# Designing a nanobody against a Chlamydia YbjN domain protein

The target is a YbjN domain-containing protein from Chlamydia, possibly one domain of the full protein. The site spans several strands and adjoining loops, mixing hydrophobic and charged side chains.

Target sequence: MTTWTLNHNNLTKFLTHAQLEPSLERESGLIYITVPAGEHELPLFFVIRNEGEVLQLVCYFPYQIQQNQRDTTARLLHLVNRDIDIPGFGMDEEQNIIFYRLVIPCLKGEINEDLLRVYIDTIKLICDSFFHAIGLISTGNMDLDELKKQAKLENNQSDQLEP

The binder is a 123-residue nanobody, which starts as: QVQLVETGGGLVQPGGSLRLSCTASGFFLRFFYMYWVRQAPGKGLEWLSEISKFNGKTSYADSVKGRFTISRDNAKNTLYLQMNSLQPDDTAVYFCAKAVKKAGPNLGALDYWGQGTQVTVSS

Here is the predicted structure of the unmutated complex.
């Protein structure tokens, strides 16, 4: 079990050795990797806070929330968050952007490498799994009731989206 | 309600400069490969320039390299084409376009196009 001090250099080293191809976004200076979702790639940002005592992972979605879809989108995100093991999704109503955000407390400014990898893999799965549905609802290209019907039909073979 | 709207075209004398703008709505530009393409009167479409999603790496057709500069402002969700040393054969309708995956010069891979803006270079 490998634990290291959470700082920019160690995080970059870990991501590089894990072959996740970290980069910096020029505007923010934040470390990010790209994760696949549908046919897109999404940026997953790593934000070190409180001098290494908090690591925030934030994955952003590419489509703007349509004004008349804000309430419906919020309802969808609530339903999704209820059903996933590590919530969750959120939305910034001022910028009309959807994100998945995970905040990891790092005791004594240290992080476990294996746990971080599990979180990264979990975020990749969750974002990819819900990317299409979130896109359709947020842009007004599918009705929430229709999505629920479709999810129930698909879940007859599994117990993923039923209460 | 995906939209790309080009502005900044017009009439300019040979040797002059123009800056074209392309404002996006319905999506955030930085997630996509963005392109400038032009169509001269009676001619086919010509790929001009690409800016990559996220890291902003740029590339140019040989016909405009050194004279044109693609850039973007993520806060304004706007793509730019700075055009310098314009000549009469730069006269065309200029389009911005997007792609999910890198298209390079393959215009068939561009998944959405603006309406275009006319640039006329004439004495």
């Amino acid at each position: 079990m490998t634990t290291w001090t959470l700082n920019h250099n160690n995080l970059t080293k870990f991501l590089t050795h894990a072959q996740l191809e970290p980069s910096l976004e020029r505007e923010s200076g934040l470390i990010y990797i790209t994760v696949p979702a549908g046919e897109h790639e999404l940026p997953l940002f790593f934000v070190i806070r409180n001098e290494g005592e908090v690591l925030q992972l934030v994955c952003y979605f590419p489509y703007q929330i349509q004004q008349n879809q804000r309430d419906t989108t919020a309802r969808l995100l609530h339903l999704v968050n209820r059903d996933i093991d590590i919530p969750g999704f959120g939305m910034d109503e001022e910028q009309n952007i959807i994100f998945y955000r995970l905040v990891i407390p790092c005791l004594k400014g240290e992080i476990n490498e294996d746990l971080l990898r599990v979180y990264i893999d979990t975020i990749k799965l969750i974002c990819d799994s819900f990317f299409h549905a979130i896109g359709l609802i947020s842009t007004g290209n599918m009705d929430l009731d229709e999505l629920k019907k479709q999810a129930k039909l698909e879940n007859n073979q599994s117990d993923q989206l039923e209460p | 309600q995906v939209q790309l709207v080009e502005t900044g075209g017009g009439l300019v004398q040979p040797g002059g400069s123009l800056r074209l703008s392309c404002t996006a709505s319905g999506f955030f530009l930085r997630f996509f490969y963005m392109y400038w393409v032009r169509q001269a009167p009676g001619k086919g479409l010509e790929w001009l320039s690409e800016i990559s999603k996220f890291n902003g790496k740029t590339s140019y057709a040989d016909s405009v390299k050194g004279r044109f500069t693609i850039s973007r402002d993520n806060a304004k969700n706007t793509l730019y084409l700075q055009m310098n040393s314009l000549q009469p054969d730069d006269t065309a309708v200029y389009f911005c376009a997007k792609a999910v995956k890198k298209a390079g010069p393959n215009l068939g891979a561009l998944d959405y196009w603006g309406q275009g803006t006319q640039v006329t270079v004439s004495s």

Numbering runs sequentially along each chain and follows no antibody scheme. All structures and binding outcomes here are computed predictions, and none is an experimental result.

In the starting model, the binder's CDR1 loop lays Phe27, Phe28, Phe31 and Phe32 over the surface around target Pro62 and Tyr63. In CDR2, Lys53 forms a salt bridge with target Glu41, and Phe54 rests on the neighbouring strands. Val100 of CDR3 touches target His40. Each design is compared with the baseline, the best design up to that point.

## CDR1 and CDR2 across the site

How would tyrosine in place of binder Phe32, with serine in place of Asn55, change engagement with the target?

It greatly strengthens predicted engagement. Asn55 only grazes target Tyr32, whereas Ser55 makes a backbone hydrogen bond to it and pairs backbone to backbone with target Arg26. The binder's new Tyr32 gives up the phenylalanine's packing against target His40, Pro62 and Tyr63.

Elsewhere, binder Arg30 reaches target Phe45, and framework Arg72 gains a salt bridge with target Glu27. Binder Gly26 and Phe28 lose their backbone pairing with the target, and Lys53 loses its packing. This suggests a shift toward the target's Arg26 loop, though neither substitution can be credited alone. Both enter the baseline.

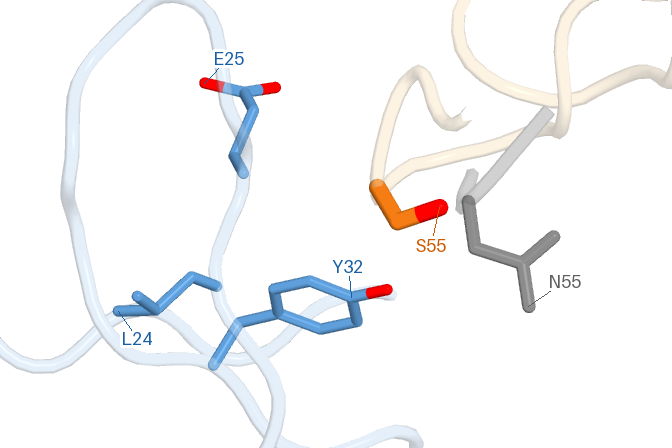
Serine in place of binder Asn55, with the old side chain gray, the new one orange, and target Leu24, Glu25 and Tyr32 blue. Throughout, dashed lines are the polar contacts of just the one model drawn; the text follows the consensus of the predictions, so the two can differ.

How would you characterise the effect of leucine in place of binder Phe31?

Strongly unfavourable: predicted binding suffers. Phe31 sits among target Pro43, Tyr60, Phe61 and Pro62, and with leucine the binder cannot be placed reliably. Leucine is still hydrophobic, so the patch probably needs the size or flat face of the ring. Phe31 stays.

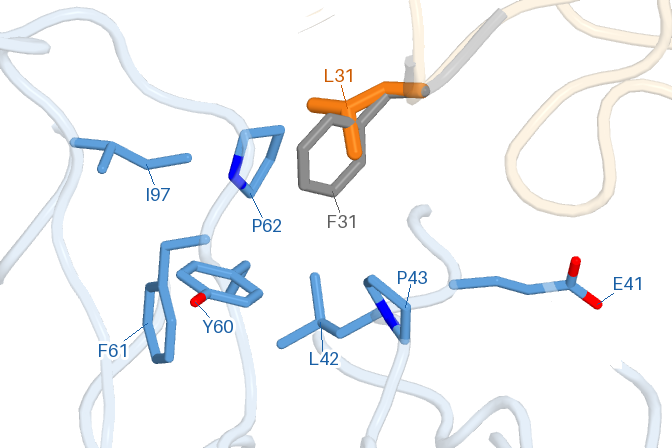
Leucine in place of binder Phe31, overlaid on the earlier pose beside target Pro43, Tyr60, Phe61 and Pro62.

Is binding impaired by leucine in place of binder Phe28?

Not at all; it is predicted to improve. Leu28 keeps the ring's contacts with target Pro62, Tyr63, Gln64 and Ile97, while binder Arg30 gains packing against target Tyr60. A smaller hydrophobic side chain may let CDR1 settle more comfortably. Leu28 joins the baseline.

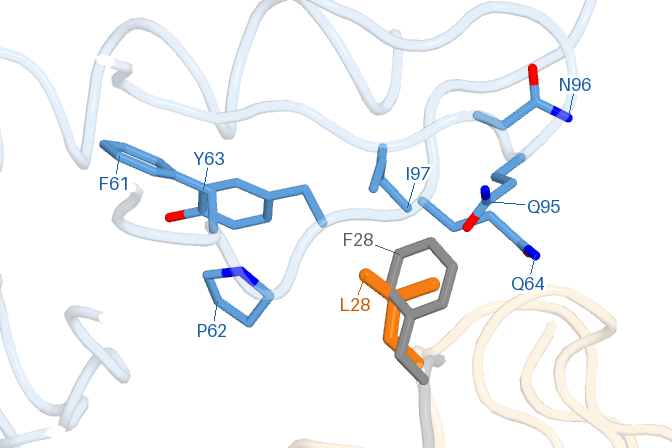
Leucine in place of binder Phe28, near target Pro62, Tyr63, Gln64 and Ile97.

Should a design with leucine in place of both binder Arg30 and Phe31 be considered a gain in binding?

No, it shows a large predicted loss and is set aside. In the baseline, Arg30 forms a salt bridge with target Glu25 and lies against Phe45 and Tyr60, while binder Phe31 now also touches target Leu42. The variant yields no dependable complex. Losing the charge may hurt, but Leu31 is damaging enough alone to account for the result.

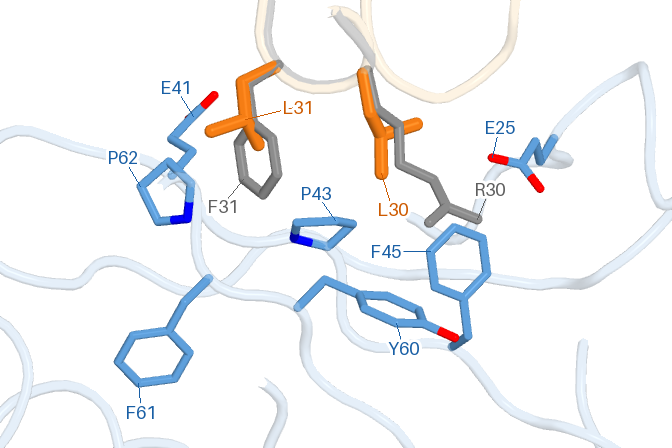
Leucines in place of binder Arg30 and Phe31, overlaid on the earlier pose beside target Glu25, Pro43, Phe45 and Tyr60.

What happens to binding with alanine in place of binder Phe31?

It is predicted to fall steeply, and the binder's position becomes uncertain. A methyl group presumably cannot cover the surface between target Pro43 and Pro62 as the ring does, which agrees with the leucine result. The baseline stands.

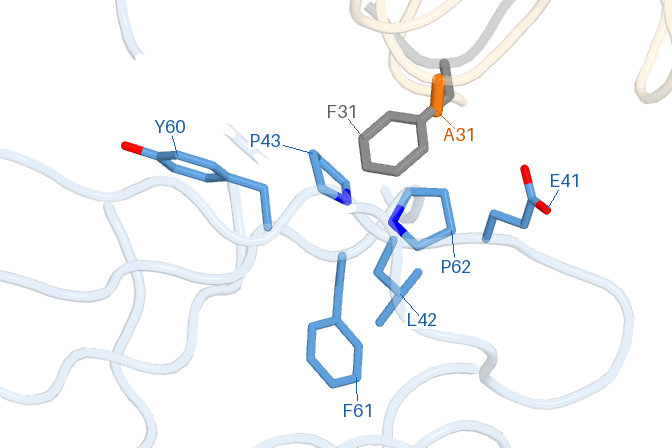
Alanine in place of binder Phe31, near target Leu42, Pro43, Tyr60, Phe61 and Pro62.

How would engagement change with tyrosine in place of binder Phe31, lysine in place of Tyr32, alanine in place of Ser55 and isoleucine in place of Thr58?

Modelled engagement weakens greatly, with no convincing bound arrangement, so none is kept. In the baseline, binder Tyr32 and Thr58 only brush target His40 and Arg26, respectively. Phe31 is well packed, and Ser55 both bonds to and leans on target Tyr32. An added hydroxyl might crowd position 31, but this design cannot separate the causes.

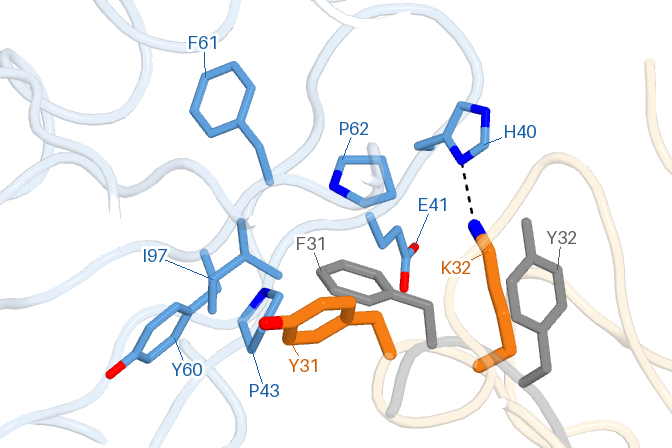
Tyrosine in place of binder Phe31 and lysine in place of binder Tyr32, near target His40, Pro43, Tyr60 and Pro62.

What is the effect of histidine in place of binder Arg30?

Very unfavourable: computed binding suffers, and no trustworthy pose emerges. Histidine is shorter and mostly uncharged, so it probably cannot pair with target Glu25 while lying along Phe45 and Tyr60 as arginine does. Arg30 is retained.

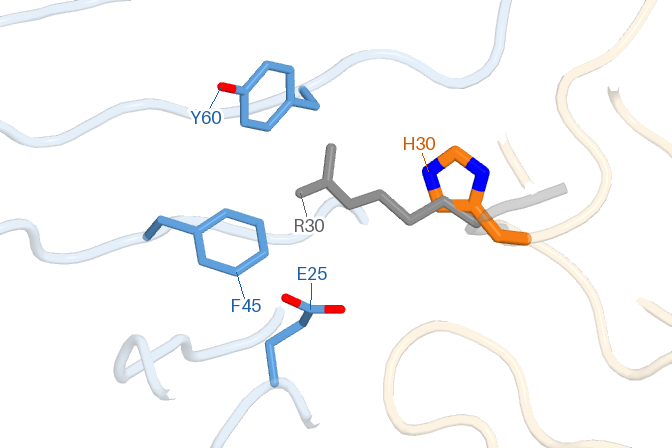
Histidine in place of binder Arg30, near target Glu25, Phe45 and Tyr60.

## CDR2 and the target's Arg26 loop

Is binding impaired by valine in place of binder Ile51?

No, predicted binding is roughly preserved. Ile51 makes only glancing contact with target Glu27, and valine has no lasting contact, so there seems to be little to lose. With no clear gain, the baseline keeps isoleucine.

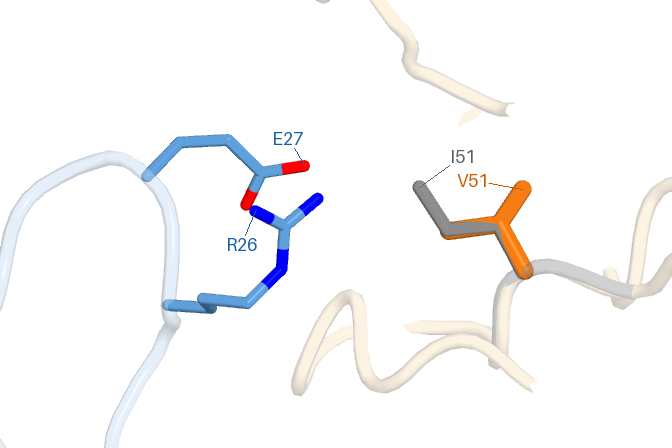
Valine in place of binder Ile51, near target Arg26 and Glu27.

Should a design with leucine in place of binder Phe31, tyrosine in place of Phe54, aspartate in place of Ser55 and asparagine in place of Gly56 count as a gain in binding?

No, it loses heavily in the prediction and is dropped. Baseline Phe54 covers target Tyr32, Thr34, Glu41 and Pro43, while the backbones of binder Ser55 and Gly56 bond to target Arg26. The variant has no reliable pose to compare. Because it includes the damaging Leu31, it says little about tyrosine at position 54.

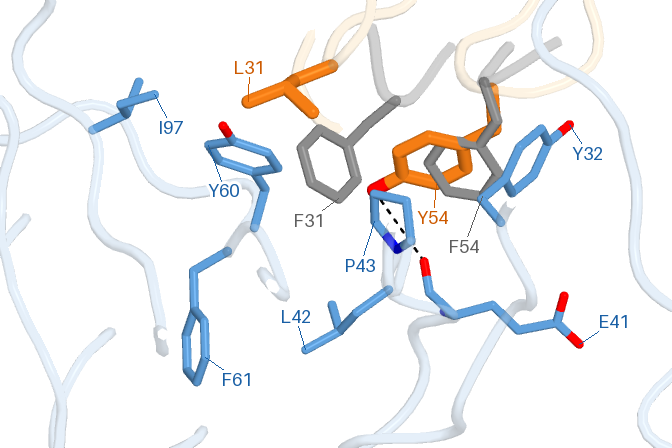
Tyrosine in place of binder Phe54 and leucine in place of Phe31, near target Tyr32, Glu41, Pro43 and Tyr60.

What happens to binding with only asparagine in place of binder Gly56?

It is expected to go down sharply, and the complex is no longer modelled with confidence. Gly56 bonds to target Arg26 through its backbone. A side chain here may crowd the target or disfavour a turn that glycine adopts easily. Glycine stays.

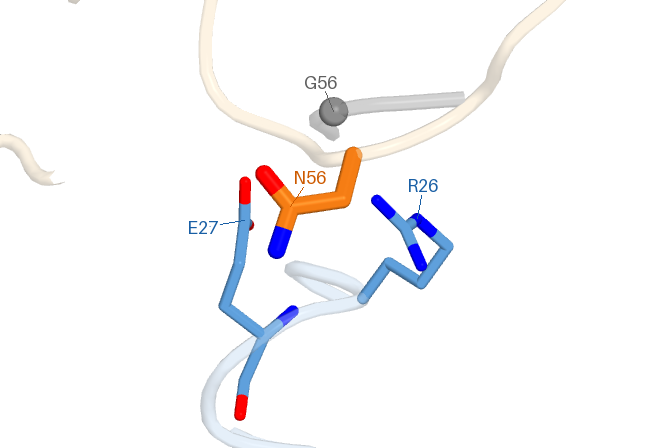
Asparagine in place of binder Gly56, overlaid on the earlier pose beside target Arg26 and Glu27.

How would aspartate in place of binder Ser55, on its own, change engagement?

It weakens predicted engagement greatly, so serine remains. Aspartate keeps the local contacts with target Arg26 and Tyr32, but binder Arg72 loses a salt bridge with target Glu25, and binder Leu28 loses its packing against target Tyr63 and Gln64. One reading is that negative charge near target Glu25 unsettles the wider interface.

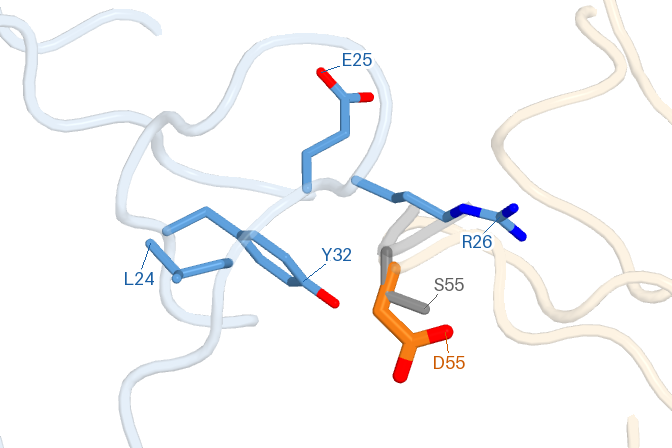
Aspartate in place of binder Ser55, near target Leu24, Glu25, Arg26 and Tyr32.

## CDR1 and the target's Pro62 loop

How would you characterise the effect of histidine in place of binder Phe27?

Strongly unfavourable: predicted binding suffers, leaving no well-defined complex. Baseline Phe27 merely skims target Gln64, so its contacts do not explain the loss. The ring may help shape CDR1, and it is kept.

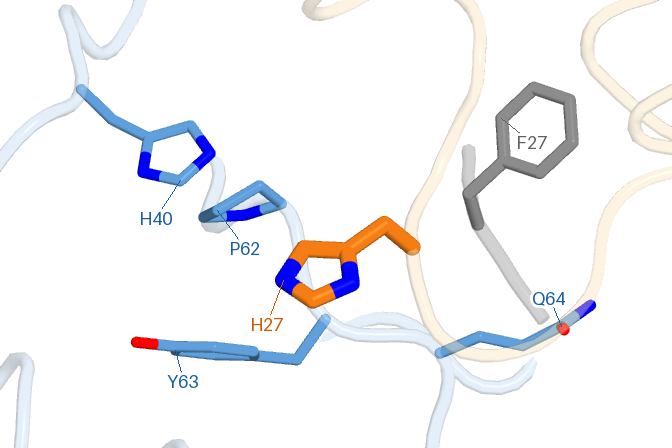
Histidine in place of binder Phe27, near target His40, Pro62, Tyr63 and Gln64.

Is binding impaired by aspartate in place of binder Leu28?

Yes, the predicted impairment is severe. Leu28 nestles against target Pro62, Tyr63, Gln64 and Ile97, whereas the aspartate variant has no credible placement. This largely nonpolar patch accepts phenylalanine or leucine, but probably cannot repay the cost of stripping water from a carboxylate. Leu28 stays.

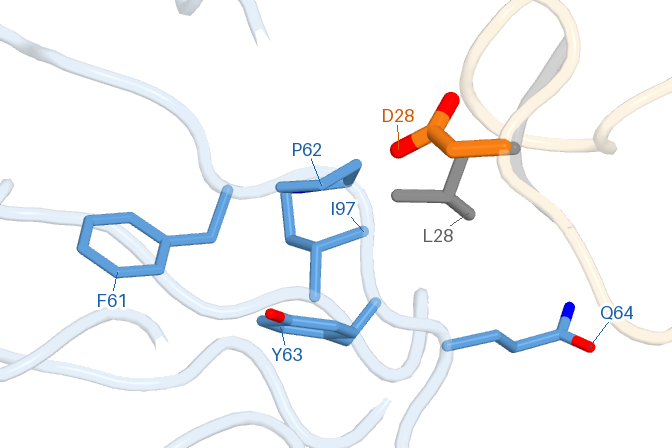
Aspartate in place of binder Leu28, overlaid on the earlier pose beside target Pro62, Tyr63, Gln64 and Ile97.

Should a design with tyrosine in place of binder Gly26, asparagine in place of Arg30, valine in place of Phe31 and histidine in place of Gly56 be considered a gain in binding?

No, computed binding is far worse, and its pose is uncertain. The substitutions remove Arg30's charge and Phe31's ring, and add bulk where the glycine backbones bond to target Gln64 and Arg26. Any of these could contribute, and none is carried forward.

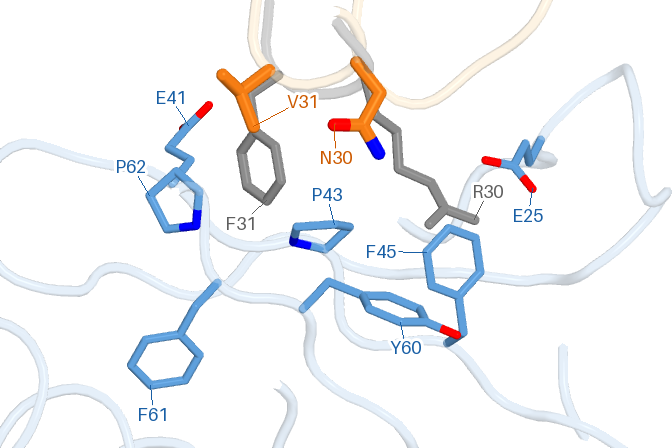
Valine in place of binder Phe31 and asparagine in place of Arg30, overlaid on the earlier pose beside target Glu25, Pro43, Phe45 and Tyr60.

## Around the target's Glu41 strand

What happens to binding with glutamate in place of binder Ser52, arginine in place of Lys53, and serine in place of both Val100 and Gly108?

It is predicted to go up, and all four substitutions enter the baseline. Arg53 keeps lysine's salt bridge with target Glu41. Position 52 in CDR2 and positions 100 and 108 in CDR3 have no persistent target contact before or after. The contacts leave the gain unexplained, and no single substitution can claim it.

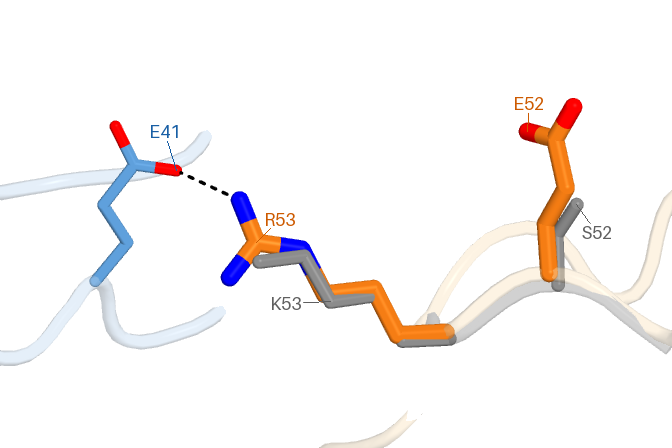
Arginine in place of binder Lys53 and glutamate in place of Ser52, with target Glu41.

How would aspartate in place of binder Arg30, with methionine in place of Phe54, change engagement?

Predicted engagement is much weaker, with no reliable docked arrangement. Aspartate would face target Glu25 with a like charge, and methionine lacks the ring that rests on target Tyr32, Thr34, Glu41 and Pro43. Either or both could be responsible, and the baseline is unchanged.

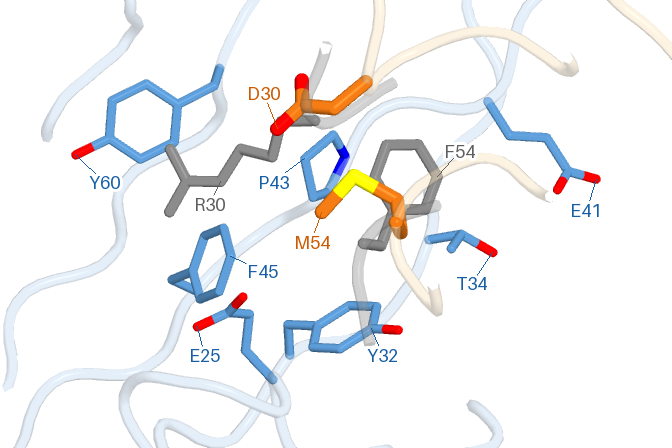
Methionine in place of binder Phe54 and aspartate in place of Arg30, near target Glu25, Tyr32, Pro43 and Phe45.

## The whole interface

The best design carries Leu28, Tyr32, Glu52, Arg53, Ser55, Ser100 and Ser108. It is predicted to bind far better than the starting nanobody, and its interface is modelled with confidence.

Final sequence: QVQLVETGGGLVQPGGSLRLSCTASGFLLRFYYMYWVRQAPGKGLEWLSEIERFSGKTSYADSVKGRFTISRDNAKNTLYLQMNSLQPDDTAVYFCAKASKKAGPNLSALDYWGQGTQVTVSS

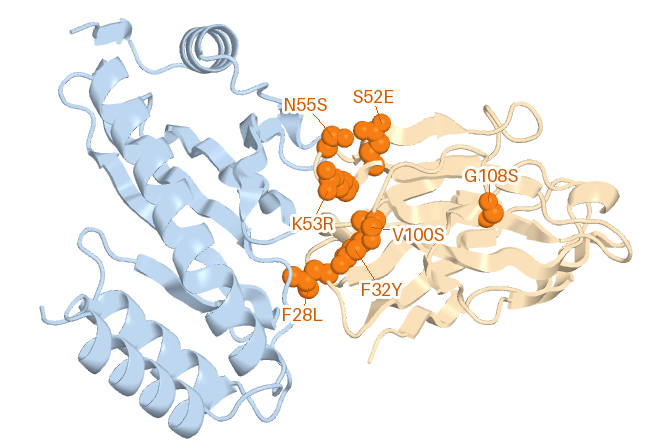
The final complex, with the target pale blue, the binder pale orange and side chains that differ from the start as orange spheres.

In CDR1, the predictions favour a hydrophobic residue at binder position 28 against the target's Pro62 loop, with leucine ahead of phenylalanine. They favour phenylalanine at 31 for the patch around target Pro43 and Tyr60, and arginine at 30, which combines a salt bridge to target Glu25 with packing on Phe45 and Tyr60.

In CDR2, the favoured design has a positive side chain at 53 for target Glu41, phenylalanine at 54 on the strands, and small Ser55 and Gly56 beside target Arg26. Phe54 is never changed alone, so the need for its ring is less certain. Further support comes from binder Gly26 bonding to target Gln64, binder Thr58 bonding to target Arg26, and framework Arg72 pairing with target Glu25 and Glu27.

The predictions argue against shrinking binder Phe31, giving up Arg30, or placing aspartate at 28 or 55, histidine at 27 or asparagine at 56. Overall, they favour well-fitted hydrophobic side chains on the target's nonpolar patches, positive charges opposite its glutamates, and a compact CDR2 turn.